# A nanobody interface with RNA 2',3'-cyclic phosphodiesterase

The starting design was a nanobody that rested all three complementarity-determining regions (CDRs) against its target, the RNA 2',3'-cyclic phosphodiesterase from Intrasporangiaceae. All structures and outcomes here came from computational prediction, and none from an assay.

Target sequence: MRAFVAVLPPDAAVVDLDDFLEPRRDVEGPRWSPPGQWHVTLAFLADVPEYVVEPLVEAVGAAAARHPRSRLALAGGGCFPDVTSARLLWAGVDGGDALTPLAHGVRMACAHAGGAPDGGRFRPHLTLARFPRPVEASRWVRVLDTYRGPSWEAAEVVVVQSHLPRERGHRPRHDVLARLPLGAGGVSPPRPS

Starting nanobody: QVQLQESGGGLVQAGGSLRLSCAASEHTSSFFAIGWFRQAPGKEREFVAAIFFNEDLTYYADSVKGRFTISRDNAKRTQYLQMSSLKPEDTAVYYCAASEEMSSLLRESSYGYWGQGTQVTVSS

Residues are numbered sequentially along each chain and belong to the nanobody unless assigned to the target. CDR1 formed backbone hydrogen bonds with target Arg121. In CDR2, Glu55 and Asp56 made salt bridges with target Arg130 and Arg2, respectively, while Phe52 and Tyr59 lay against target Pro81. CDR3 covered target Phe80, Pro81 and Asp82. Each mutant was made from, and compared with, the best design so far, termed the incumbent.

## The surface around target Phe80 and Pro81

Ser104→Arg was predicted to be harmless but offered no clear gain, so serine stayed. Both residues bonded to target Pro81 backbone to backbone, which probably made the side chain unimportant.

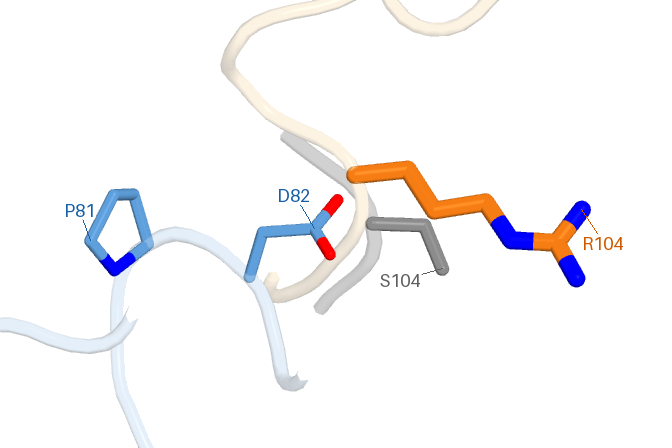
Ser104→Arg beside target Pro81 and Asp82, with the old side chain gray, the new one orange and target residues blue. Throughout, dashed lines are the polar contacts of just the one model drawn; only those that persist from model to model count as bonds in the text.

Tyr59→Arg was predicted to destabilize the complex greatly. Tyrosine had contacted target Pro81, Arg87 and Pro134 and hydrogen-bonded to target Ser85. The mutant could not be placed reliably, but trading a ring for a positive charge beside target Arg87 was plausibly unfavorable.

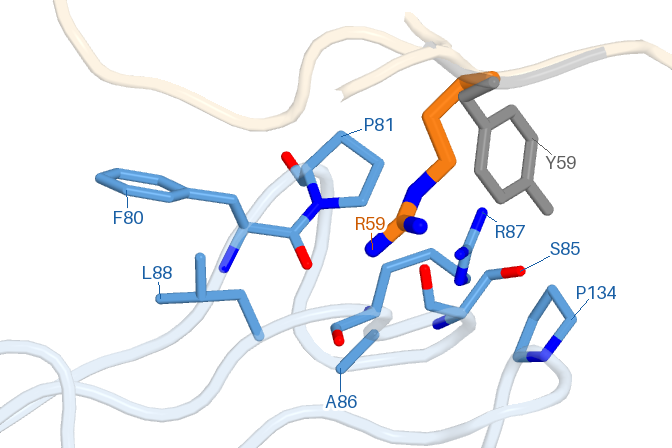
Tyr59→Arg laid onto the earlier pose, near target Pro81, Ser85, Arg87 and Pro134.

Together, Thr28→Asp, Tyr59→Trp and Met102→Phe were predicted to be helpful, and this mutant became the incumbent. Trp59 gave up target Ser85 and Pro134 but reached target Phe80, while Phe102 kept methionine's partners, target Phe80, Trp90, Arg123 and His125. Asp28 remained peripheral. Broader aromatic surfaces may have suited this patch, although the comparison could not apportion credit.

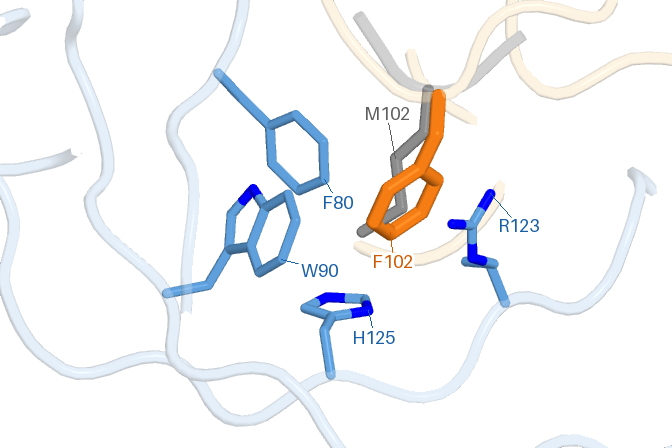
Met102→Phe among target Phe80, Trp90, Arg123 and His125.

Phe52→Leu was predicted to stabilize the complex greatly and was carried forward into a new incumbent. Both side chains lay against target Phe80, but the smaller leucine may have let its neighbors settle. Phe32 regained target Phe80, and the backbones of Asn54 and Thr58 bonded to target Asp118 and Arg87, although Phe102 left target Trp90.

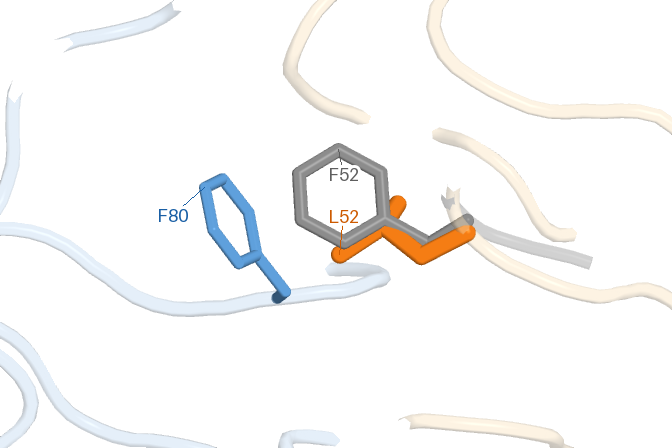
Phe52→Leu beside target Phe80.

## The CDR3 and CDR1 contacts

The combination of Leu57→Phe, Phe102→Leu and Leu105→Ser was predicted to be very harmful. Position 57 exchanged target Phe80 for Arg130, Leu102 exchanged target Arg121 for Phe80, and Ser105 lost leucine's packing and backbone bond with target Pro81. The nanobody also shifted, breaking the CDR1 bonds to target Arg121.

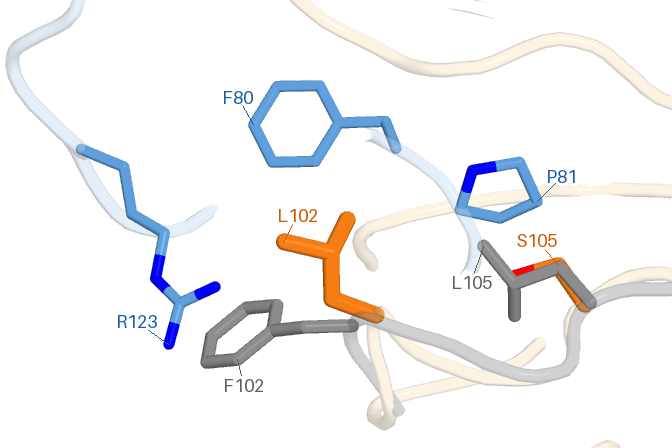
Phe102→Leu and Leu105→Ser near target Phe80, Pro81 and Arg123, with the old binder laid onto the new pose.

Strong destabilization was predicted for Leu52→Met with Phe102→Gln and Ser103→Gly. Met52 still met target Phe80, but Gln102 lacked the ring's contact with target Arg121. In an altered pose, CDR1 released that arginine too, and Phe31 bonded to target Gly119 instead.

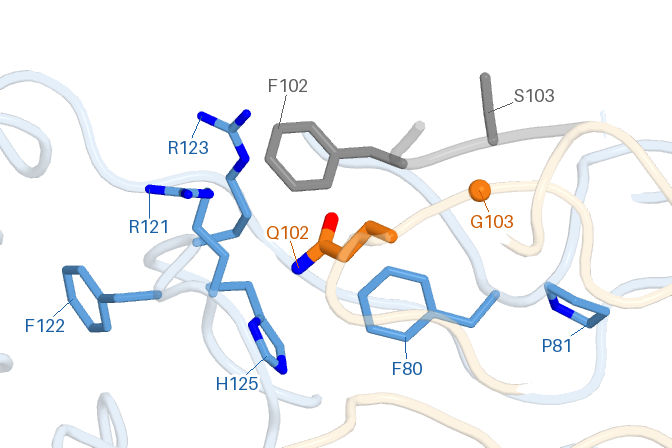
Phe102→Gln and Ser103→Gly near target Phe80, Pro81, Arg121 and Arg123.

A mutant combining Glu101→Lys with Phe102→Gln and Ser103→Gly was predicted to be harmful. Neither residue at 101 engaged the target steadily. Gln102 hydrogen-bonded to the backbone of target Cys79 and Pro81, and Gly103 to the latter. These gains apparently failed to offset losses that included Asn54's bonds to target Arg107 and Arg121.

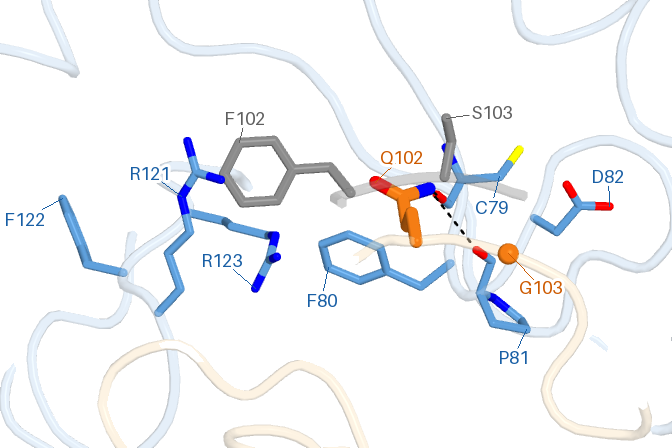
Phe102→Gln and Ser103→Gly near target Cys79, Phe80 and Pro81.

Ser29→Asn, Ser30→Phe and Leu52→Trp were jointly predicted to destabilize the complex severely. Ser29 had bonded to the backbone of target Arg121, which Ser30 only grazed. Tryptophan may have crowded the space beside target Phe80, but without a dependable pose the cause stayed uncertain.

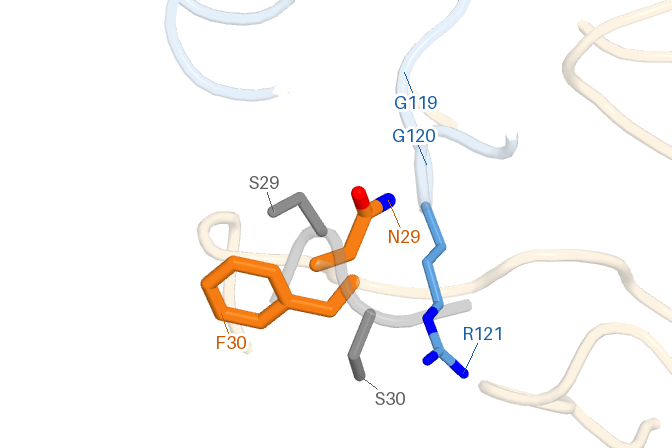
Ser29→Asn and Ser30→Phe laid onto the earlier pose, beside target Gly119, Gly120 and Arg121.

On its own, Ser103→Gly was predicted to be very harmful. Either residue scarcely reached target Pro81, yet neighboring Ser104 lost its backbone bond to that proline and Phe102 left target Arg121. Glycine may have loosened CDR3, though the milder result alongside Lys101 and Gln102 suggested that its cost depended on context.

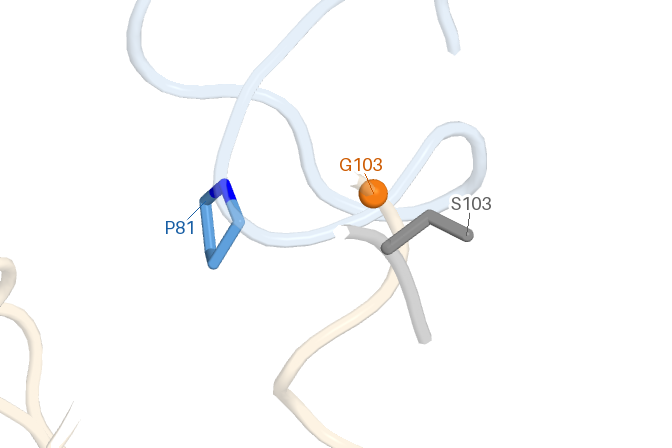
Ser103→Gly beside target Pro81.

For Leu52→Ile, Ser103→Asp and Leu105→Phe, the prediction was a much less stable complex. Ile52 retained target Phe80, Asp103 made only glancing contact, and Phe105 reached target Phe80 as Phe32 lost it. Leu57 also parted from target Arg87.

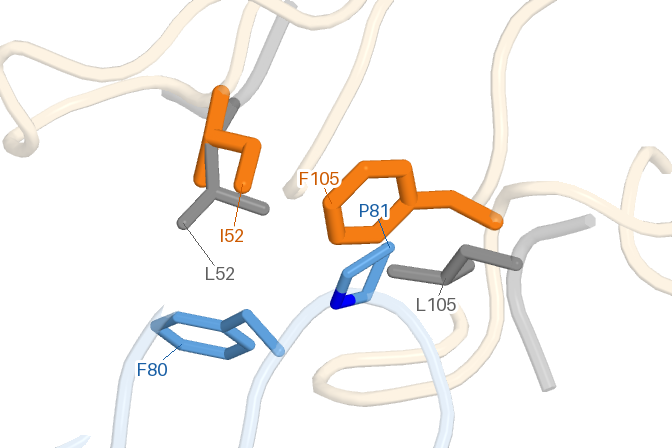
Leu52→Ile and Leu105→Phe beside target Phe80 and Pro81.

Leu105→Phe alone was predicted to be harmful. It preserved the contacts with target Pro81 and again gained target Phe80 while Phe32 lost it, suggesting that the two nanobody rings competed for one surface. Glu100 also lost its backbone bond to target Arg121.

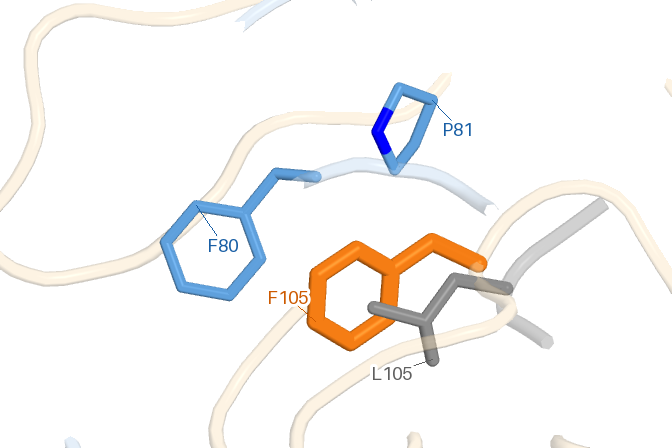
Leu105→Phe beside target Phe80 and Pro81.

Ser109→Glu was predicted to be neutral and was not retained. Neither side chain made lasting contact with the target, so the added charge probably had little to act on.

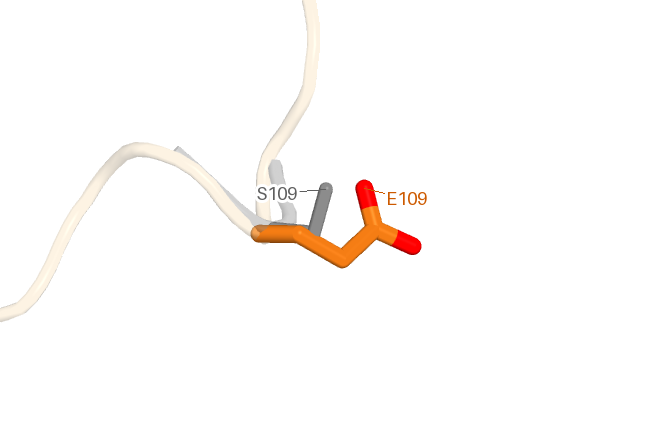
Ser109→Glu, with no target residue near enough to be drawn.

## CDR2 and the flanking hydrophobic contacts

Introducing Asn54→Asp, Trp59→Tyr and Phe102→Glu was predicted to be highly destabilizing, and no trustworthy pose emerged. Asn54 had hydrogen-bonded to target Arg107, Asp118, Gly120 and Arg121. Aspartate would lack its amide donor and bring negative charge near target Asp118, although the other mutations could also have been responsible.

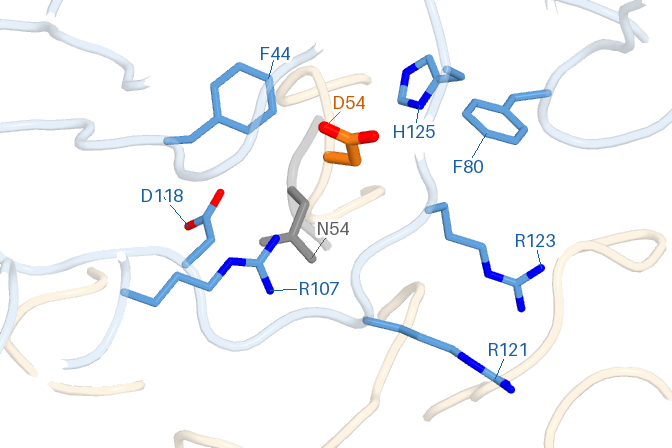
Asn54→Asp among target Arg107, Asp118, Arg121 and Arg123.

Phe32→Asp, Phe102→Leu and Leu106→Lys were together predicted to destabilize the complex. Asp32 traded packing against target Phe80 for a salt bridge with target Arg123, and Leu102 lost target Arg121. Lys106 abandoned leucine's contact with target Asp82 despite their opposite charges. The new ion pair seemingly did not repay the lost packing.

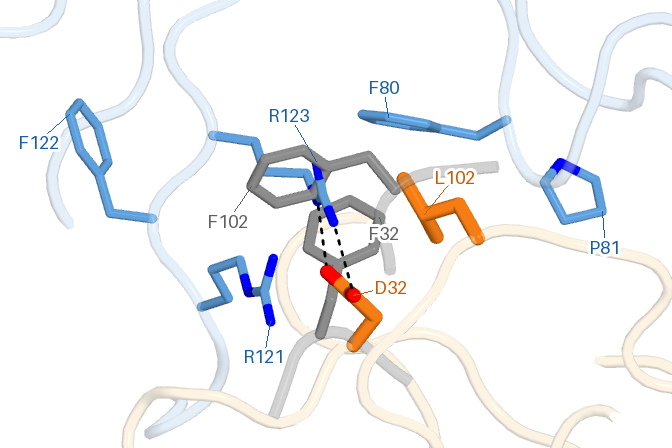
Phe32→Asp and Phe102→Leu near target Phe80, Arg121 and Arg123.

The set Ser30→Thr, Leu57→Asp and Ser103→Val was predicted to be very harmful, leaving the pose unresolved. Both serines had been marginal contacts, whereas Leu57 had nestled against target Phe80, Arg87 and Leu88. A carboxylate would probably suit that largely nonpolar site poorly, but it was not tested alone.

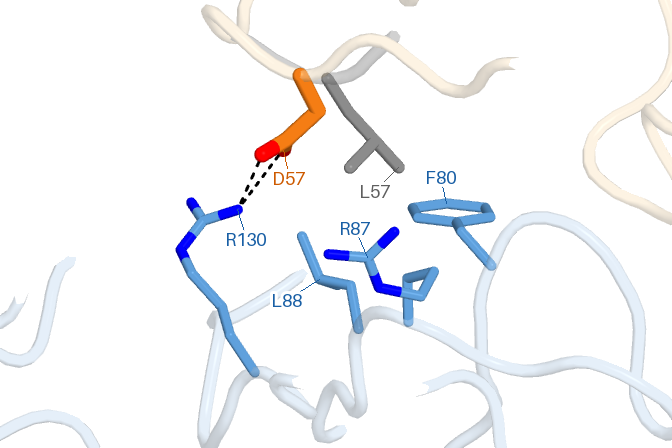
Leu57→Asp near target Phe80, Arg87, Leu88 and Arg130.

A large loss of stability was predicted for Asn54→Lys, Asp56→Trp and Phe102→Gln. The mutant had no reliable placement, so only the former contacts offered clues. Tryptophan could not reproduce Asp56's salt bridge with target Arg2, and lysine would put positive charge near target Arg107.

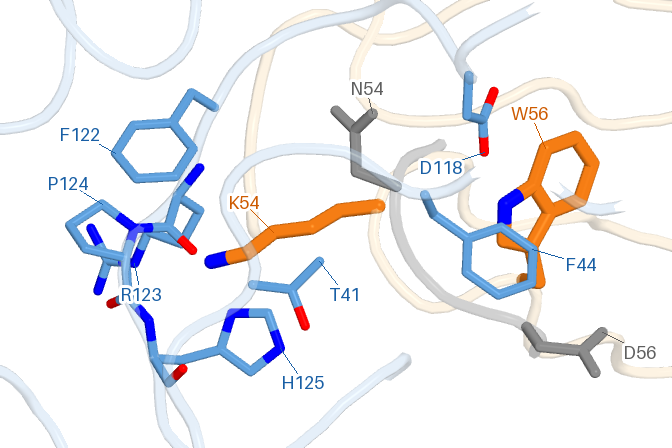
Asn54→Lys and Asp56→Trp laid onto the earlier pose, near target Phe44, Asp118 and His125.

The single reversion Trp59→Tyr was predicted to be very harmful. Tyrosine kept target Pro81 and recovered target Ser85, Arg87 and Pro134, so its contacts did not explain the result, although Asn54 lost a bond to target Arg121. The comparison nevertheless isolated a predicted preference for tryptophan in this background.

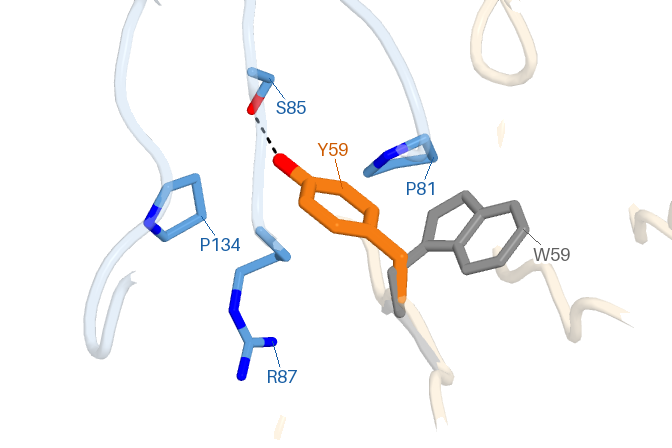
Trp59→Tyr near target Pro81, Ser85, Arg87 and Pro134.

Glu55→Ala was predicted to destabilize the complex sharply. Glutamate had hydrogen-bonded to target His125 and Thr127 and paired with target Arg130, whereas alanine held no steady contact. This polar site appeared to need the reach and charge of the carboxylate.

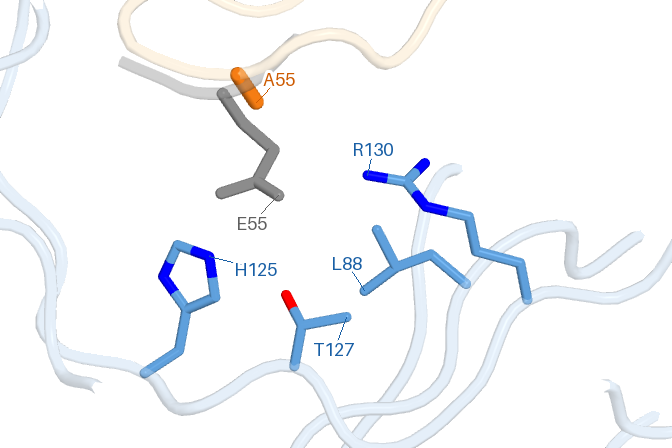
Glu55→Ala near target Leu88, His125, Thr127 and Arg130.

## The interface as a whole

The best design carried Thr28→Asp, Phe52→Leu, Tyr59→Trp and Met102→Phe. It was predicted to form a far more stable complex than the starting nanobody, with moderate confidence in the modelled interface.

Final nanobody: QVQLQESGGGLVQAGGSLRLSCAASEHDSSFFAIGWFRQAPGKEREFVAAILFNEDLTWYADSVKGRFTISRDNAKRTQYLQMSSLKPEDTAVYYCAASEEFSSLLRESSYGYWGQGTQVTVSS

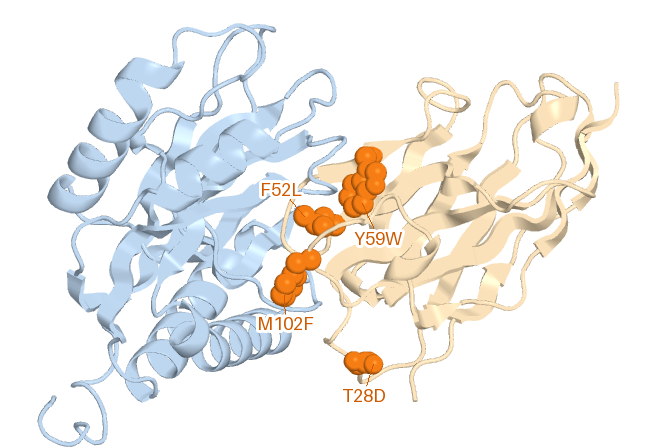
The whole final complex, with the target pale blue, the nanobody pale orange and side chains that differ from the start as orange spheres.

The predictions favored closely fitted hydrophobic residues around target Phe80 and Pro81. Single mutations supported leucine over phenylalanine at 52 and 105, and tryptophan over tyrosine at 59. Support for Phe32, Leu57 and Phe102, the last resting against target Arg121 and Arg123, came only from combined mutations.

They also favored polar CDR2 side chains facing the target's arginines, most clearly Glu55 at target Arg130 and, less directly, Asp56 at target Arg2 and Asn54 at target Arg107. Backbone bonds from CDR1 to target Arg121 and from CDR3 to target Pro81 completed the interface. Positions 104 and 109 tolerated the charges tried. The predictions argued against arginine at 59, glycine at 103, truncation of Glu55 and extra bulk beside target Phe80 at 52 or 105, even where a mutation added contacts.